# Fitting a helical minibinder to a phospholipase D-like domain

This site on a phospholipase D-like domain-containing protein from Flavobacterium poses a mixed chemical problem. Aromatic and aliphatic side chains lie among charged residues and loops with exposed backbone, so a binder has to cover greasy surface without stranding polar groups away from water. All structures and outcomes here are computed predictions; none is a laboratory measurement.

Target sequence: MAEFLNTRETSKEIKNILTEAKEFVVFVSPYIHINQKLKEDIFCKKGINITLVFGKKNMKEEELNFLKVCKNVSILFHKDLHAKIYMNEKNCIISSMNLYEYSEINNIEASVIVDKNEKAYKDISKQIDKLLEKSEIIQFSEEIKKFTKNIGYCIRTGVKIDFNPKRPFCYEAYQSWAIFENENYKEKFCHYSGEPSNGKTSFSNPILKKYL

Starting binder, 63 residues: MSYNFLIIVILLRKEAKKQGYPEFILYLKRLLRESDSERDRRMLREFIKLFEEELRERRRRRR

The two are predicted to dock like this:
Amino acid sequence: MAEFLNTRETSKEIKNILTEAKEFVVFVSPYIHINQKLKEDIFCKKGINITLVFGKKNMKEEELNFLKVCKNVSILFHKDLHAKIYMNEKNCIISSMNLYEYSEINNIEASVIVDKNEKAYKDISKQIDKLLEKSEIIQFSEEIKKFTKNIGYCIRTGVKIDFNPKRPFCYEAYQSWAIFENENYKEKFCHYSGEPSNGKTSFSNPILKKYL
Amino acid sequence: MSYNFLIIVILLRKEAKKQGYPEFILYLKRLLRESDSERDRRMLREFIKLFEEELRERRRRRR
């Protein structure tokens, strides 16, 4: 359902967004400070996908380093962000309260919480989608990062290297190839798959045709 | 499809745009061939399907 939250209820429910999450958390807050209580609560939720979006460069280097150690946290930035939205798979909160304030209440706050069945939850989710699309990636979580690392194979030796069709050799093989600079010299492996190429790959054609 | 999956797709789309859609799709197909995790394989099949559809749409818009 949809409910109004006073200051104390806002603090409690923002904390619950994180502590009760079982799938994901999205925290949108212009000002993020990683205080001790927030560190503890994030540290306890290593099994879920956490996405932080911030809008002011107010975090200290120590705070960013803590977040980098957290394998389950993605961090995004958008300079025009002014909204405060806290969401998990069951509930979403639109709030006046900054994320870090749930453990250190200093102000009079107000919020609305809506469950996932409400139209407002779905509408806010669509706005979060647009925000994520517009925001700069500061850090991928390790789960997401594994899908972003692009690995290729040396066309001469078959060893794993960075995927780069413009330079499809490991260091040692490149040194040998560079002596002759024959772009059509027949090589032994496919840069894309690592399988034997039977002489059908070269510097100029490093990927087997069946993959093109 | 869960909202958690959609978040991941949105973030991966940034990589697809950065690397080039054909190159990124090719990479995902290799990961699918090499993966022994059924969870990852299921996710990869969906990523590939979505990005191939997006690539076709981008090509139509170029005329």

The binder's first helix runs from target F24 past L132 and F140. Its second lies along the loops bearing target F147 and Y192, and its third meets target K146 and F147. Each trial edits the current lead, initially the starting design, and is compared with it.

## 1. Positions 26 and 30

L to R at position 26 with R to M at position 30 ranks about level with the current lead and is not kept. On helix 2, binder L26 rests against target Y192 and Y211, while binder R30 hydrogen-bonds to the backbone of target I151 and Y192. Neither replacement holds a lasting contact, which suggests that these interactions add little in this design.

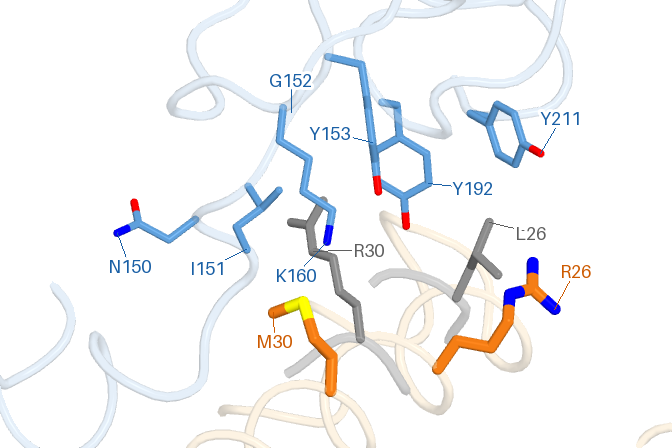
L to R at position 26 and R to M at position 30 near target I151, Y192 and Y211, with old side chains gray, new ones orange and target residues blue. Only one of the repeated predictions is pictured each time, with dashes for its possible hydrogen bonds; the description keeps to bonds found in a majority of the models.

## 2. Position 15

E to K at position 15 ranks worse. The glutamate on helix 1 lies against target F140 and T148, whereas lysine touches only T148. Both length and charge change, so the cost need not come from the missing contact.

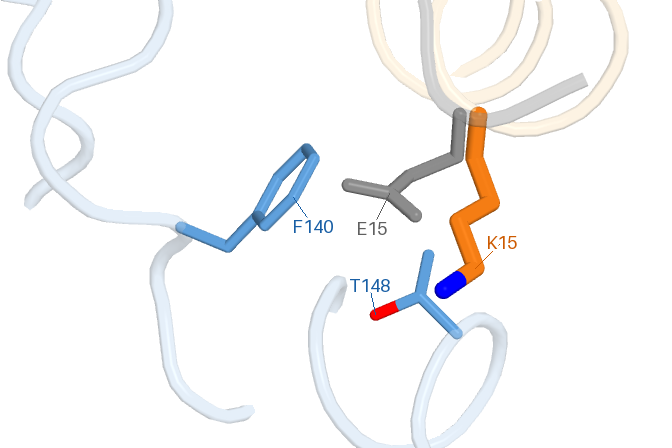
E to K at position 15, beside target F140 and T148.

## 3. Positions 11 and 14

Combining L to E at position 11 with K to P at position 14 scores far below the current lead. Binder L11 normally sits against target L76 and F140, and binder K14 hydrogen-bonds to the backbone of target L132, E133 and S135. The variant cannot be placed reliably on the target. Burying a carboxylate among hydrophobic groups is costly, and proline disrupts a helix, so either edit could be responsible.

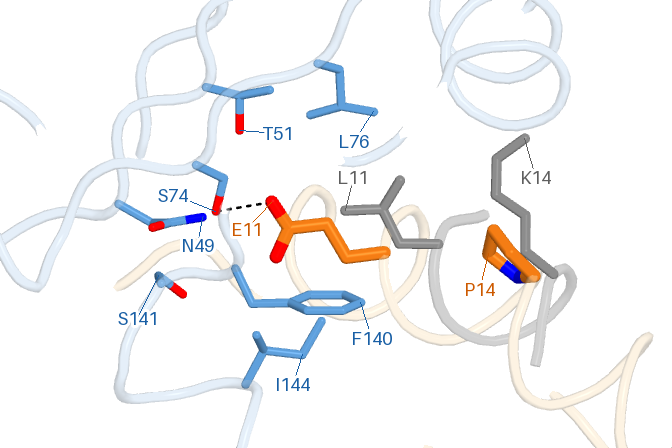
L to E at position 11 and K to P at position 14, with target L76, F140 and I144.

## 4. Positions 15 and 39

With E to D at position 15 and R to A at position 39, the design ranks lower. The shorter aspartate keeps the charge and the contact with target T148, but misses F140. Alanine removes helix 3's salt bridge to target E143, along with a possible repulsion from target K146. Contacts also shift along helix 2, and the cost cannot be assigned to one edit.

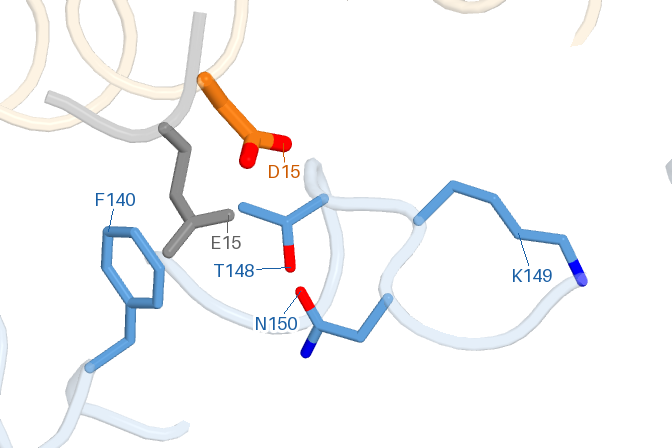
E to D at position 15, near target F140 and T148.

## 5. Positions 4 and 33

N to W at position 4 and R to V at position 33 leave the ranking essentially unchanged, and the current lead stays. Tryptophan still touches target F24, and trades asparagine's hydrogen bond to target N49 for packing against N49 and I144. Valine gives up arginine's hydrogen bond and packing with target Y192. The changes may cancel, or both may matter little.

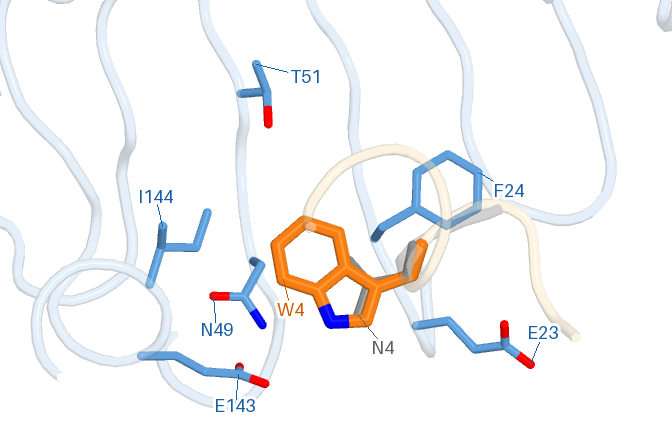
N to W at position 4, among target F24, N49 and I144.

## 6. Position 31

L to W at position 31 scores below the current lead. The leucine on helix 2 leans on target F147, and tryptophan reaches target K146 as well. Elsewhere, binder E15 leaves target F140, and binder R39 is no longer close to target K146. The large ring plausibly nudges the surrounding interface out of its preferred fit.

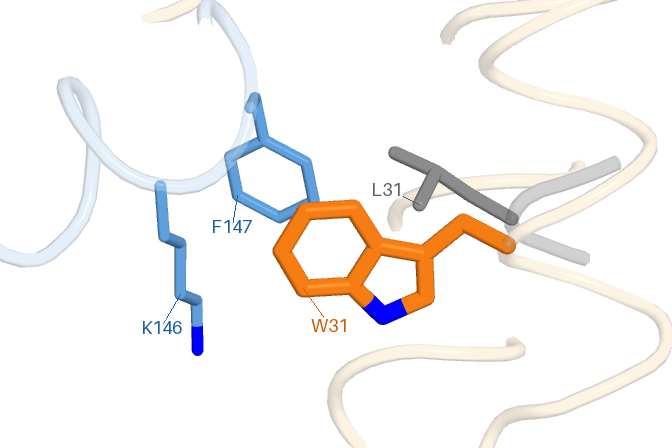
L to W at position 31, next to target K146 and F147.

## 7. Position 12

L to G at position 12 ranks far worse. Binder L12 presses against target F147, and without it the prediction finds no dependable bound arrangement. Glycine both removes the hydrophobic side chain and makes a helix less stable, so the damage probably involves packing, the integrity of helix 1, or both.

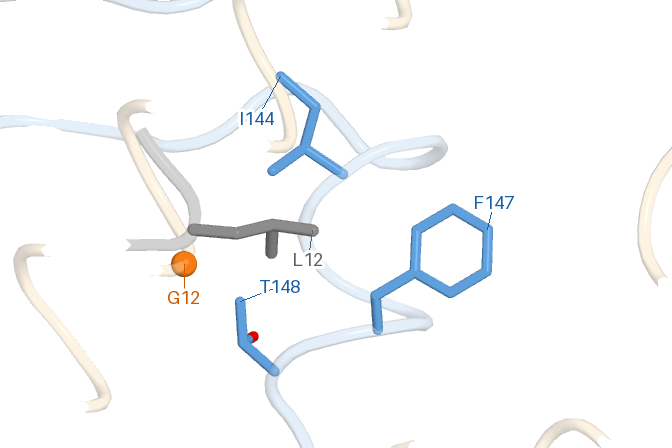
L to G at position 12, with the variant overlaid on the earlier design's pose beside target I144, F147 and T148.

## 8. Positions 7 and 34

The pairing of I to L at position 7 and E to D at position 34 ranks lower. Binder I7 touches target F24 and L132, while leucine touches target F24 and V26. Neither acid at position 34 engages the target steadily, though neighbouring binder R33 loses its hydrogen bond to target Y192. Isoleucine's branching may fit this patch better, but aspartate's weaker preference for helices is another candidate.

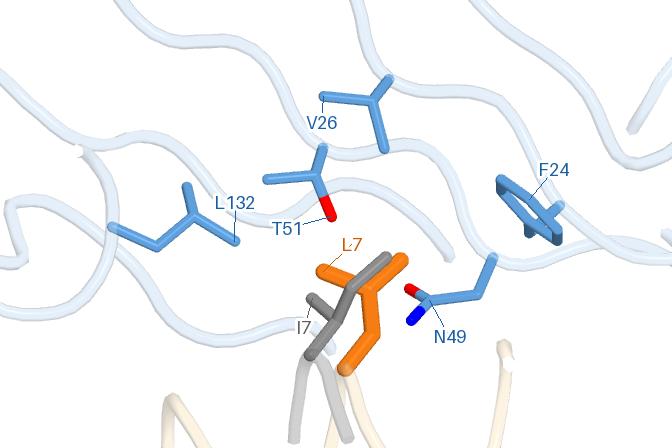
I to L at position 7, among target F24, V26 and L132.

## 9. Positions 26 and 31

L to M at position 26 with L to Q at position 31 ranks better, and both edits enter the current lead. Methionine retains the contacts with target Y192 and exchanges target Y211 for I207. Glutamine still lies against target F147 and adds a hydrogen bond to its backbone. A slender side chain with a polar tip seems suited to a loop offering both a ring and free backbone, although methionine could also account for the gain.

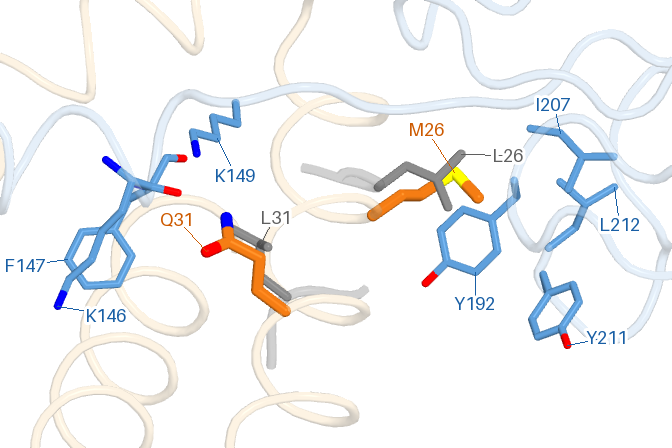
L to M at position 26 and L to Q at position 31, with target F147, Y192, I207 and Y211.

## 10. Positions 3 and 6

Y to R at position 3 and L to R at position 6 together score above the current lead and are carried forward. Like the tyrosine, binder R3 contacts target F24 and S125 and bonds to the S125 backbone, but it turns a hydrogen bond with target D129 into a salt bridge. Position 6 only grazes that aspartate, before and after. Better charge pairing is a likely explanation.

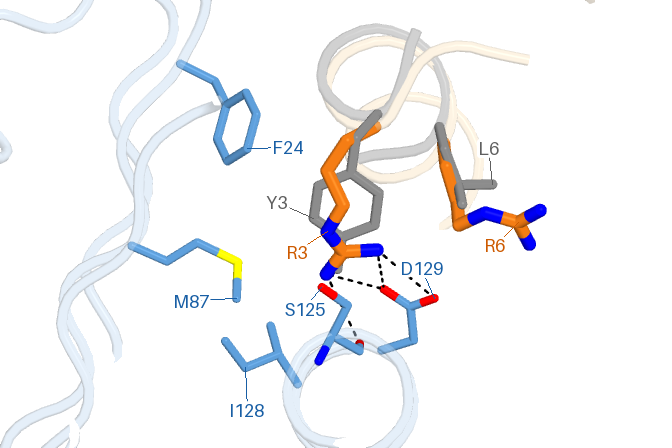
Y to R at position 3 and L to R at position 6, near target F24, S125 and D129.

## 11. Position 27

Y to N at position 27 ranks higher and becomes the current lead. Tyrosine spreads over target F147, K149 and N150 and bonds to the backbone of target K146 and K149. Asparagine simply hydrogen-bonds to target N150.

Around it, binder L11 gains target I137, binder R30 gains target I151, and binder M43 gains target F147. Some hydrogen bonds disappear, as does the contact of binder E15 with target F140, which is evidently dispensable here. The smaller residue may let all three helices settle more comfortably.

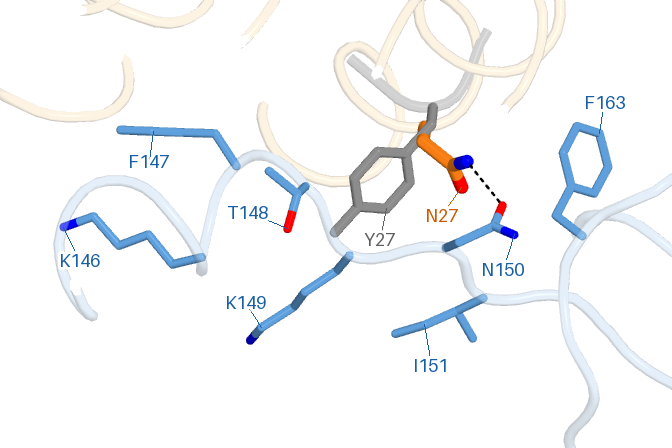
Y to N at position 27, beside target K146, F147, K149 and N150.

## 12. Positions 7 and 30

After I to E at position 7 and R to F at position 30, the design ranks worse. Glutamate hydrogen-bonds to target N49 and T51 but leaves target F24. Phenylalanine stays against target Y192, losing the backbone hydrogen bond to it and the packing with target I151. The new polar bonds may not repay the cost of putting a charge in a greasy patch, but neither edit is tested alone.

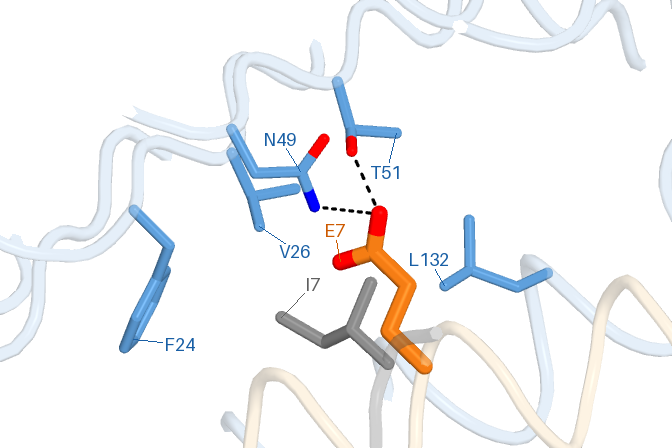
I to E at position 7, among target F24, N49, T51 and L132.

## 13. Positions 6 and 23

R to L at position 6 with E to Q at position 23 scores about the same and is not adopted. Position 6 remains at the fringe of target D129, and binder Q23 covers target F163 and P165 as the glutamate does. Neither charge appears important. Since restoring leucine carries no evident cost, binder R3 is the likelier source of the gain in trial 10.

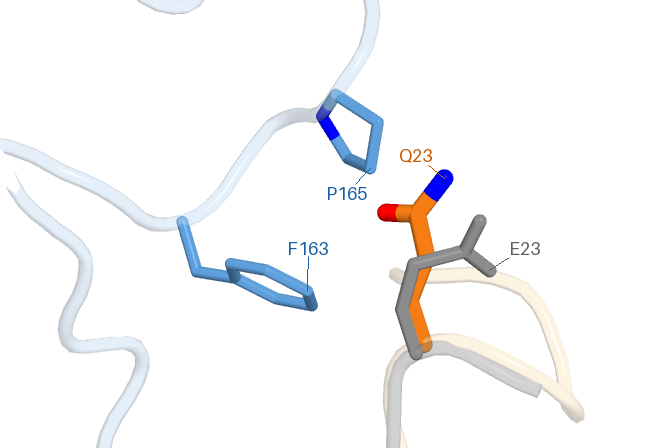
E to Q at position 23, by target F163 and P165.

## 14. Positions 24 and 30

F to K at position 24 plus R to Y at position 30 scores below the current lead. Binder F24 only brushes target F147 and T148, while lysine bonds to the F147 backbone. Tyrosine keeps target Y192 and trades packing with target I151 for a hydrogen bond to target Y153. Meanwhile, binder L11 loses target I137 and F140. That lost hydrophobic packing may outweigh the added hydrogen bonds.

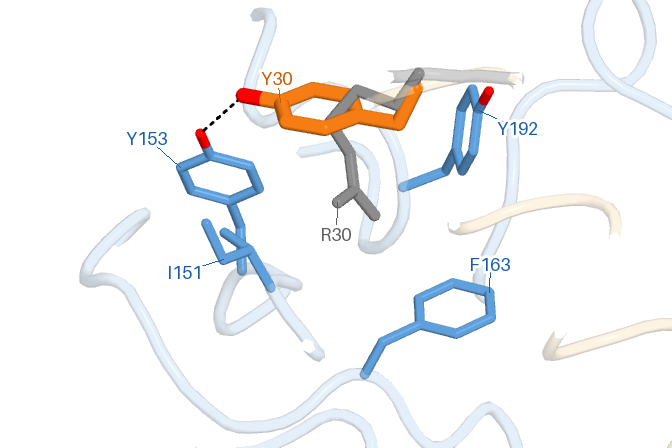
R to Y at position 30, with target I151, Y153 and Y192.

## 15. Position 14

K to E at position 14 ranks on a par with the current lead, so lysine stays. Glutamate keeps only the contact with target I137, giving up the bonds to the backbone of target L132, E133 and S135. The contacts do not explain why this costs so little. The tolerance does suggest that trial 3 suffers from the proline or the charge at position 11, more than from losing lysine.

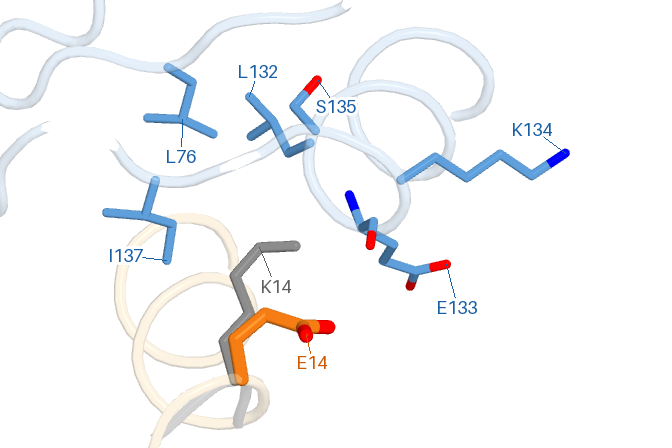
K to E at position 14, near target L132, E133, S135 and I137.

## The resulting design

The best design comes from trial 11 and ranks far better than the start, with a confidently predicted interface. It carries binder R3, R6, M26, N27 and Q31.

Final sequence: MSRNFRIIVILLRKEAKKQGYPEFIMNLKRQLRESDSERDRRMLREFIKLFEEELRERRRRRR

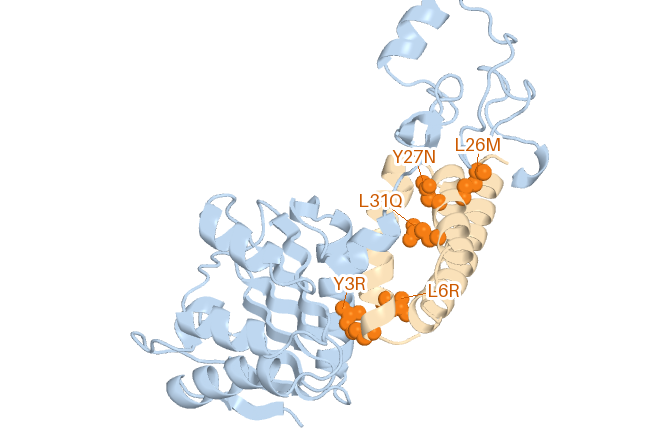
The final complex, with the target pale blue, the binder pale orange and side chains that differ from the start as orange spheres.

## What this target wants

The predictions favor an intact first helix with an aliphatic face: binder I7 against target F24 and L132, binder L11 against target L76, I137 and F140, and binder L12 against target I144 and F147. The evidence is most direct for L12, the only one edited alone. Binder M43, L44 and F47 complete the cover over target F147, though they are untested.

Around that core, the predictions favor a small polar side chain at position 27 and glutamate at position 15. Paired edits also support arginine at position 3 facing target D129, methionine at position 26 beside target Y192, and glutamine at position 31 reaching the target backbone. Position 14 accepts either charge.

They disfavor glycine at position 12, lysine at position 15 and tryptophan at position 31. With less certainty, they argue against proline in helix 1, acids at positions 7 and 11, and aromatic rings at position 30. Extra hydrogen bonds are not expected to improve binding when they come at the expense of the first helix's hydrophobic packing.